A helical minibinder against cyclic pyranopterin monophosphate synthase

The chemical problem at this site was to cover an exposed helix of mostly nonpolar side chains while accommodating the charged groups and loop backbone around it. The target was cyclic pyranopterin monophosphate synthase from a Clostridia bacterium, and the binder had 63 residues. All structures and binding outcomes here were computed rather than measured.

Target sequence: MSSLTHFDETGRARMVNVGGKHDTQRVAVAEGEILMKPETIQLIKSGEIAKGDVLAVAQVAGIMAAKETNRLIPMCHPLLLEGVKMSFEIEEVNNRVIARAEISLTGKTGVEMEAMTGVSIALLTIYDMCKAVDKEMTITGIKLTKKTGGKSGTFIRGGDK

Starting binder: SNEEIERRLRRVFRRAREWSGEDDEELFEPLYRIERRWRRRRGDIAAGERTVAALDAIYDILS

Modelled complex:
């Protein structure tokens, strides 16, 4: 049994360490939120932000960031992600937009940093697109909510209650 | 113009295919959403300007 470094078809180095690990389906889910004024929420819902469809642009940005996490987070190596899902919930009662990233691959490495990075950049994109009309938005609560497929099993935030 | 927005739609979809391949439905879904919203509001100049802004931002991200 040996550890090899290979380049994939895109030229990225990948670690082919097949020691005691088998490829498994690995999923990570992260969430975060951006708090904003009620007026800003209404503009997002109506599609009246001058820079366009805020959530569509943020979705693309978040997907891109998740796939490029190795370029941003120094201890992350390149991964070929299989699923990168970004979704948003506008929660008018609490004046916030909730971003969720669900990342999956089949492999030996977890994808929690990719999920966290996707959420982070999606929320920053929302901030950037809305900052002309809301100067006091707060990004908070970025966290891992679920992780599956690792040696230690499934993690679900708050699942031991 | 409608022609200008159609051209931007074509180039953004092309760039998305080049960036991630043809079967990345999660990347294409927001592009389809922008297209549907614009088509429902054809003739609305402000909606057109917002559509241009979003498409240009996405094109730049994917470049």
């Amino acid at each position: 049994m040996s550890s090899l470094t290979h380049f994939d078809e895109t030229g990225r180095a990948r670690m082919v360490n097949v020691g005691g690990k088998h490829d498994t389906q690995r999923v990570a889910v992260a969430e975060g939120e951006i708090l904003m004024k009620p007026e800003t929420i209404q503009l997002i819902k109506s599609g009246e932000i001058a820079k366009g469809d805020v959530l569509a642009v943020a979705q693309v940005a978040g997907i891109m960031a998740a796939k490029e996490t190795n370029r941003l987070i120094p201890m992350c190596h390149p991964l070929l992600l299989e699923g990168v899902k970004m979704s948003f919930e506008i929660e008018e009662v609490n004046n916030r937009v909730i971003a969720r990233a669900e990342i999956s691959l089949t492999g030996k490495t977890g994808v929690e940093m990719e999920a966290m990075t996707g959420v982070s950049i999606a929320l920053l994109t929302i901030y950037d697109m809305c900052k002309a009309v809301d100067k006091e938005m707060t990004i908070t609560g970025i966290k891992l909510t679920k992780k599956t497929g690792g040696k230690s099993g499934t993690f679900i935030r708050g699942g031991d209650k | 113009s409608n022609e200008e927005i159609e051209r931007r739609l074509r180039r953004v979809f092309r760039r998305a295919r080049e960036w991630s391949g043809e079967d990345d439905e999660e990347l294409f879904e927001p592009l389809y959403r922008i297209e549907r919203r614009w088509r429902r509001r054809r003739g609305d100049i402000a909606a057109g300007e917002r559509t241009v802004a979003a498409l240009d931002a996405i094109y730049d991200i994917l470049s």

Every swap was made in the binder. Each mutant was built on and compared with the working design, the best one up to that point.

Mutant 1. Leu27Ala and Ile61Asn replaced side chains in the second and third helices that had packed on target Val60 and on target Ala61 and Met64, respectively. The predicted outcome was a large loss of affinity. No reliable pose emerged. Shrinking one nonpolar residue and making another polar probably weakened the hydrophobic center, though their shares could not be separated.

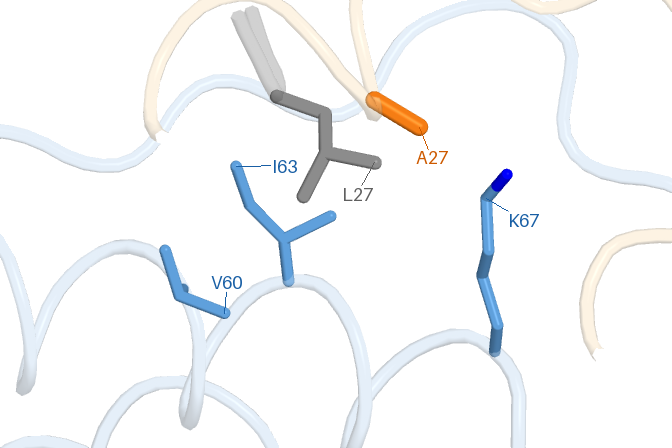
Leu27Ala near target Val60, Ile63 and Lys67, with the old side chain gray, the new one orange and target residues blue. The close-ups each come from a single predicted structure, whose polar contacts are dashed; the text counts only contacts that most of the models share.

Mutant 2. Arg33Glu and Arg37Phe replaced second-helix arginines that both formed salt bridges with target Asp53. Arg33 had also touched target Ala56 and hydrogen-bonded to target Gln59. With these swaps, the complex was expected to be less stable. Neither new residue held a steady contact, suggesting that the aspartate needed a positive partner.

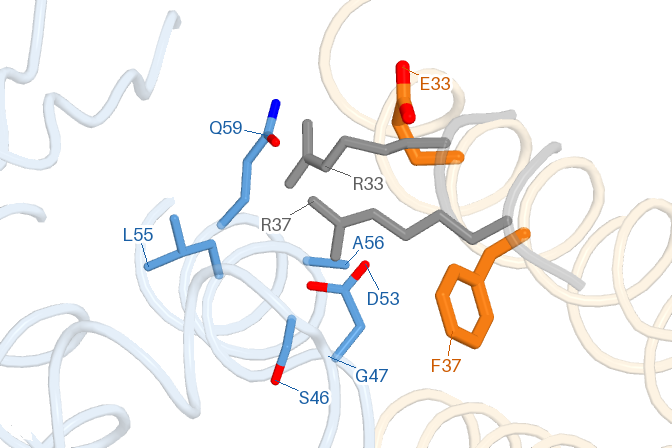
Arg33Glu and Arg37Phe near target Asp53, Ala56 and Gln59.

Mutant 3. Ala54Pro changed a third-helix residue that had only grazed target Lys51, Gly52, Asp53 and Val57. The mutant ranked far below the working design in predicted binding. It could not be docked with confidence. Proline lacks a backbone NH and may have distorted the helix where it faced the target loop.

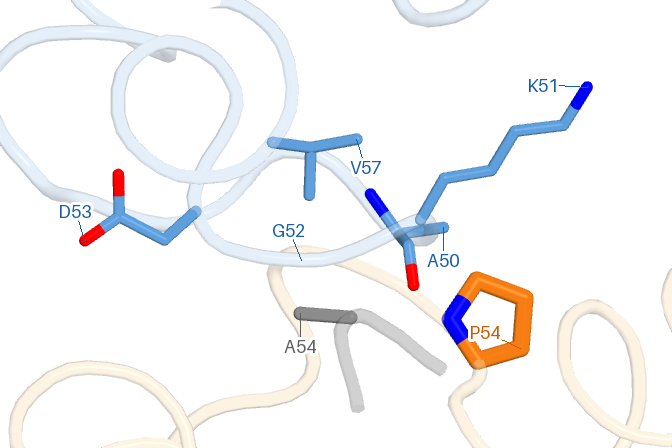
Ala54Pro laid onto the earlier design's pose, near target Lys51, Gly52, Asp53 and Val57.

Mutant 4. Leu27Met and Ile34Arg altered second-helix residues that had rested on target Val60 and Ala56, respectively. The prediction was a steep drop in affinity. The binder found no dependable placement. A long, charged arginine seemed ill suited to a small nonpolar patch, but the methionine may also have contributed.

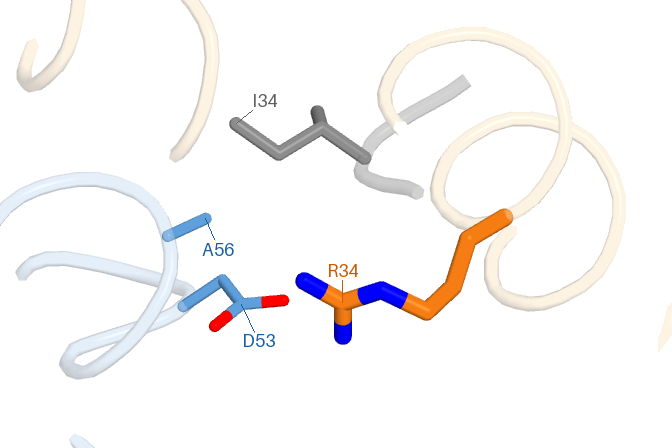
Ile34Arg laid onto the earlier design's pose, near target Asp53 and Ala56.

Mutant 5. Glu29Lys and Leu31Lys, in the second helix, replaced a hydrogen-bond partner of target Gln59 and a leucine that had brushed target Val60. The modelled complex became much less stable. Its geometry was uncertain. Losing the hydrogen-bond acceptor could have been responsible, as could putting a charge where leucine may have supported the binder's core.

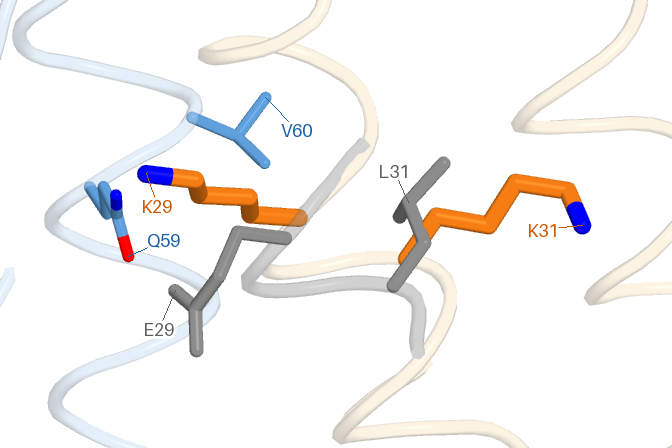
Glu29Lys and Leu31Lys near target Gln59 and Val60.

Mutant 6. Glu26Asp and Leu27Val shortened neighbors that had packed on target Val84 and Lys85 and on target Val60, respectively. In predicted binding, the mutant ranked alongside the working design and was not kept. Asp26 touched target Ile63 and Lys85 and hydrogen-bonded to the backbone of target Met86. Val27 stayed on Val60, and binder Trp19 gained contact with Ile63. Preserving each residue's chemical character apparently sufficed.

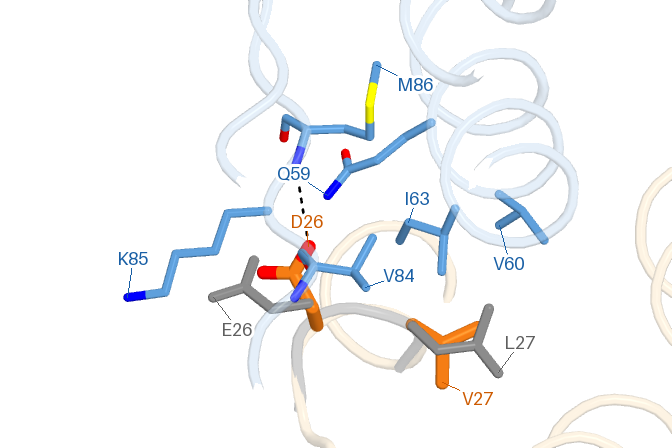
Glu26Asp and Leu27Val near target Val60, Ile63, Val84, Lys85 and Met86.

Mutant 7. Glu29Leu and Arg50Thr replaced hydrogen-bonding residues. Glu29 had bonded to target Gln59, while Arg50, in the third helix, had bonded to the backbone of target Gly47 and lain against target Glu48 and Ala50. Predicted affinity fell. Both new side chains merely skimmed the target. Binder Ala57 gained contact with target Val57, but this apparently did not offset the lost polar interactions.

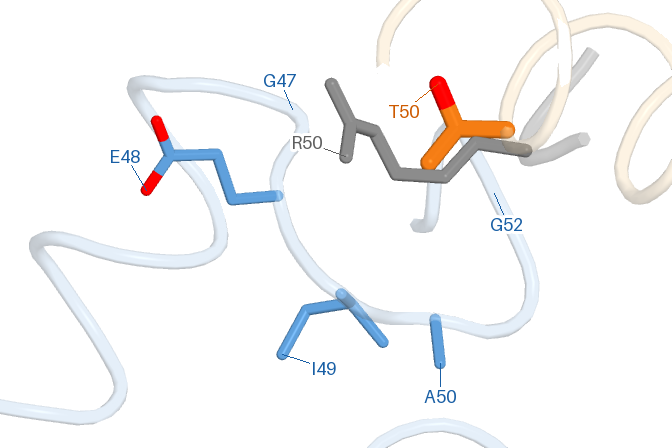
Arg50Thr near target Gly47, Glu48, Ile49, Ala50 and Gly52.

Mutant 8. Ile58Val and Ile61Leu changed third-helix residues that had packed on target Val57 and Val60 and on target Ala61 and Met64, respectively. The complex was computed to be more stable, and this became the working design. Both positions kept the same partners, so the contacts did not explain the gain. A better fit or leucine's greater helix propensity may have helped.

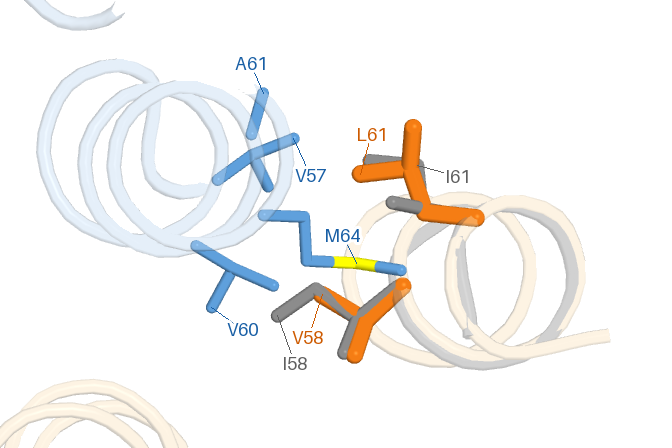
Ile61Leu and Ile58Val near target Val57, Val60, Ala61 and Met64.

Mutant 9. Asp24Ala removed a carboxylate that had reached from a binder loop to form a salt bridge with target Lys67. The mutant ranked below the working design in modelled binding. Ala24 made no lasting contact, and binder Trp19 lost touch with target Glu68. The salt bridge had probably secured this edge of the interface.

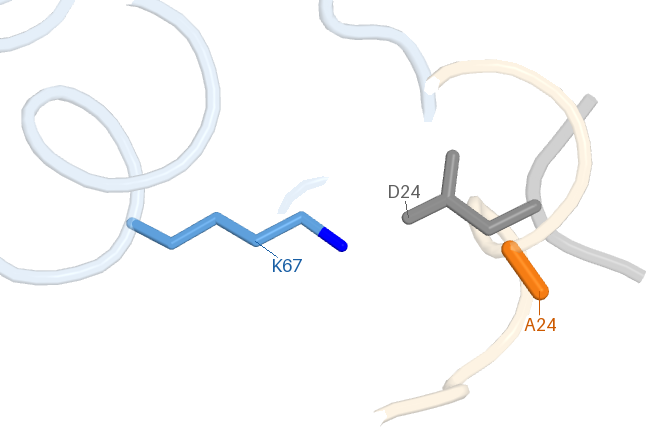
Asp24Ala near target Lys67.

Mutant 10. Ala54Ser added a hydroxyl to the residue that had lightly touched target Lys51 through Asp53 and Val57. The predicted outcome was a gain of affinity, and the swap was carried forward. Ser54 hydrogen-bonded to the backbone of target Asp53, and binder Ala57 settled against target Val57. Serine seemed small enough to fit and able to satisfy a loop polar group, without proline's backbone constraint.

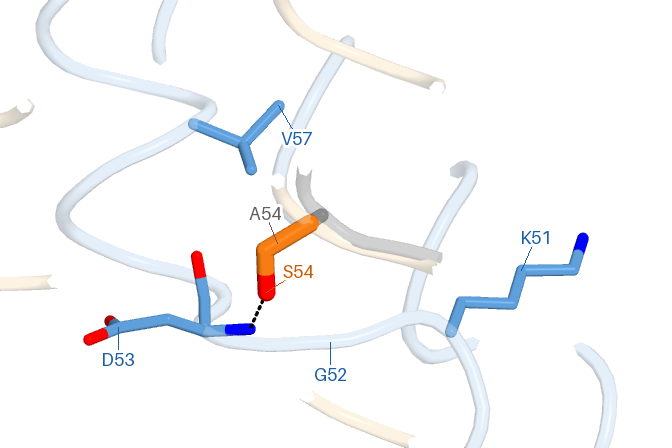
Ala54Ser near target Lys51, Gly52, Asp53 and Val57.

Mutant 11. Tyr59Leu and Leu62Phe lay near the end of the third helix. Tyr59 had made no steady target contact, and Leu62 by then rested on target Met64. The complex was expected to be more stable, and both swaps entered the working design. Phe62 packed on Met64, Leu59 stayed clear of the target, and binder Val58 lost contact with target Val60. Aromatic rings often pack well against methionine, although Leu59 could have helped through the binder's fold.

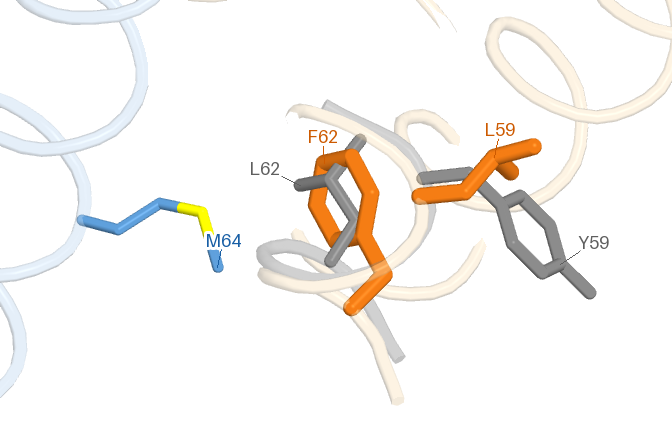
Leu62Phe and Tyr59Leu, with target Met64.

Mutant 12. Pro30Ala and Phe62Tyr altered a second-helix proline that had sat on target Ala56, Gln59 and Val60, and the ring on target Met64. Predicted binding ranked far below that of the working design. The pose shifted: Ala30 retained only Gln59, while Tyr62 touched Met64 and target Glu68. Binder Glu29 and Arg50 lost their hydrogen bonds to target Gln59 and Gly47, and new contacts with target Glu68 and Met129 apparently did not compensate. Either swap could have moved the binder.

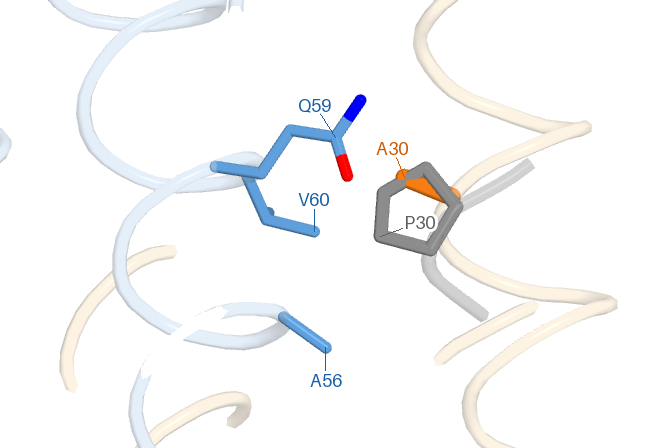
Pro30Ala near target Ala56, Gln59 and Val60.

Mutant 13. Pro30Met alone replaced the proline seated on target Ala56, Gln59 and Val60. The computed loss of affinity was large. Met30 touched the same residues, yet the pose shifted, binder Glu29 and Arg33 lost their hydrogen bonds to Gln59, and binder Leu27 left target Ile63. Since both smaller and larger replacements accompanied a shift, proline's compact ring or backbone geometry probably set the docking position.

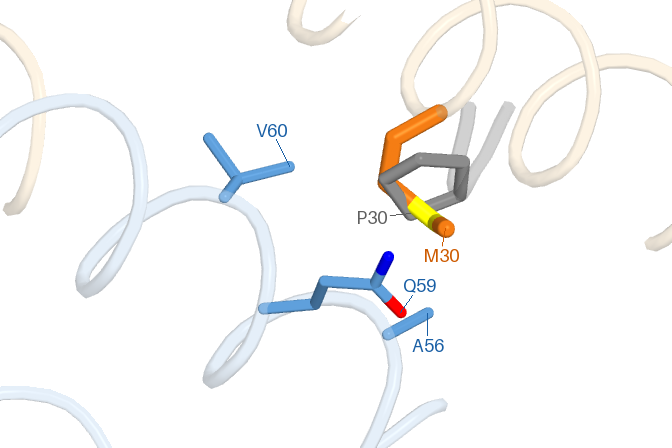
Pro30Met near target Ala56, Gln59 and Val60.

Mutant 14. Ser20Thr added a methyl to a first-helix residue in slight contact with target Lys67. The modelled complex was about as stable as before, and the swap was set aside. Thr20 was equally peripheral, which likely explained the tolerance, although binder Leu27 lost contact with target Val60.

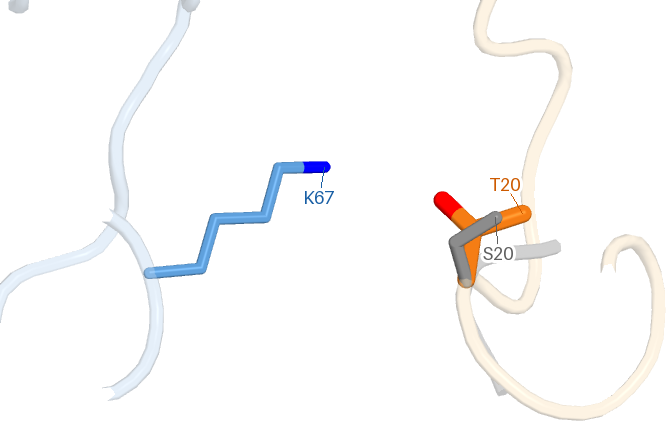
Ser20Thr near target Lys67.

Mutant 15. Arg33Val and Leu61Ile replaced an arginine hydrogen-bonded to target Gln59 and a leucine covering target Val60, Ala61 and Met64. The mutant ranked below the working design in predicted binding. Val33 only brushed target Asp53, Ile61 kept the leucine's partners, and binder Val58 regained Val60. The lost hydrogen bond was a plausible cause, but the return to isoleucine may also have undone part of mutant 8's gain.

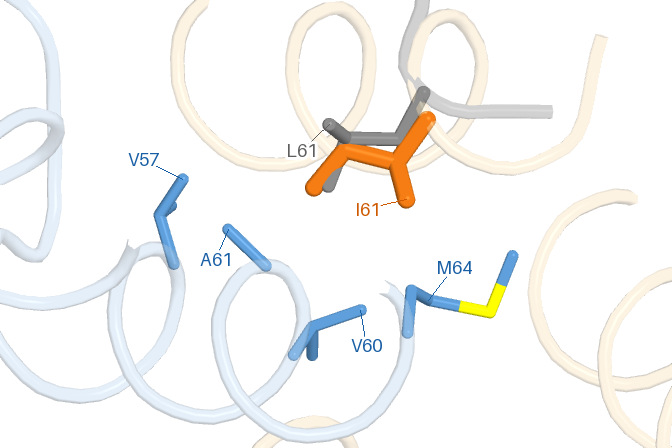
Leu61Ile near target Val57, Val60, Ala61 and Met64.

Mutant 16. Trp19Ile removed a first-helix indole that had spread across target Met64, Lys67 and Glu68. Predicted affinity dropped sharply. Ile19 scarcely reached Met64, and binder Leu61 also lost contact with that methionine. Hydrophobicity alone seemed insufficient here without the broad, flat ring.

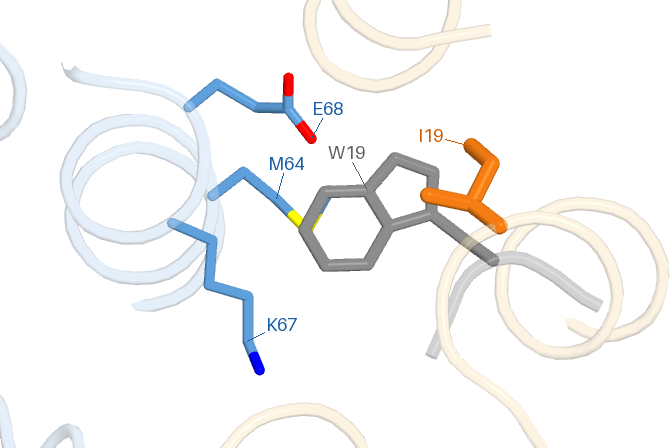
Trp19Ile near target Met64, Lys67 and Glu68.

Mutant 17. Arg37Lys exchanged the positive group in a salt bridge with target Asp53. The complex was expected to be about as stable as before, and the swap was not adopted. Lys37 preserved the bridge, suggesting that charge mattered more than arginine's particular shape.

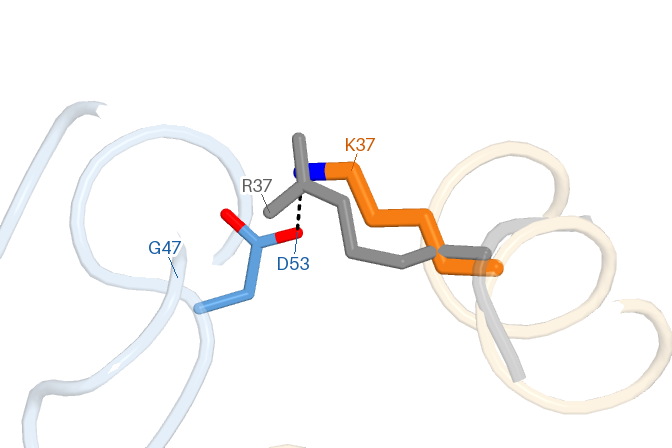
Arg37Lys near target Gly47 and Asp53.

The best design overall was mutant 11, carrying Ala54Ser, Ile58Val, Tyr59Leu, Ile61Leu and Leu62Phe. Its predicted binding was far better than that of the starting binder, and its interface was modelled with confidence.

Final binder: SNEEIERRLRRVFRRAREWSGEDDEELFEPLYRIERRWRRRRGDIAAGERTVASLDAVLDLFS

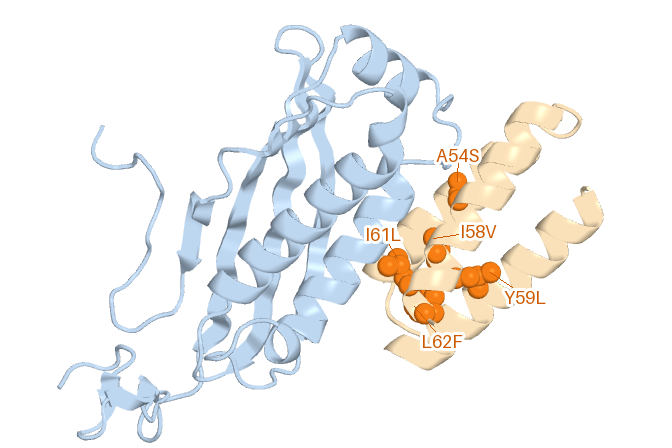
The whole final complex, with the target pale blue, the binder pale orange and side chains that differ from the start as orange spheres.

The predictions favored nonpolar cover for the target helix from Ala56 to Met64. On the binder, this meant a broad aromatic at Trp19, proline at position 30, and hydrophobic side chains at 27, 34, 61 and 62, with Leu61 and Phe62 joining Trp19 around target Met64. Around that center, they favored an acid at binder position 24 for target Lys67, arginine or lysine at 37 for target Asp53, and a small hydroxyl at 54 for the Asp53 backbone. They also supported keeping binder Glu29 and Arg33 for target Gln59 and binder Arg50 for the target Gly47 backbone, though these were changed only in pairs.

Single swaps argued against trading Trp19 for a smaller aliphatic residue, removing the charge at 24, putting methionine at 30 or placing proline at 54. Paired swaps suggested, less firmly, avoiding polar or charged side chains at binder positions 31, 34 and 61.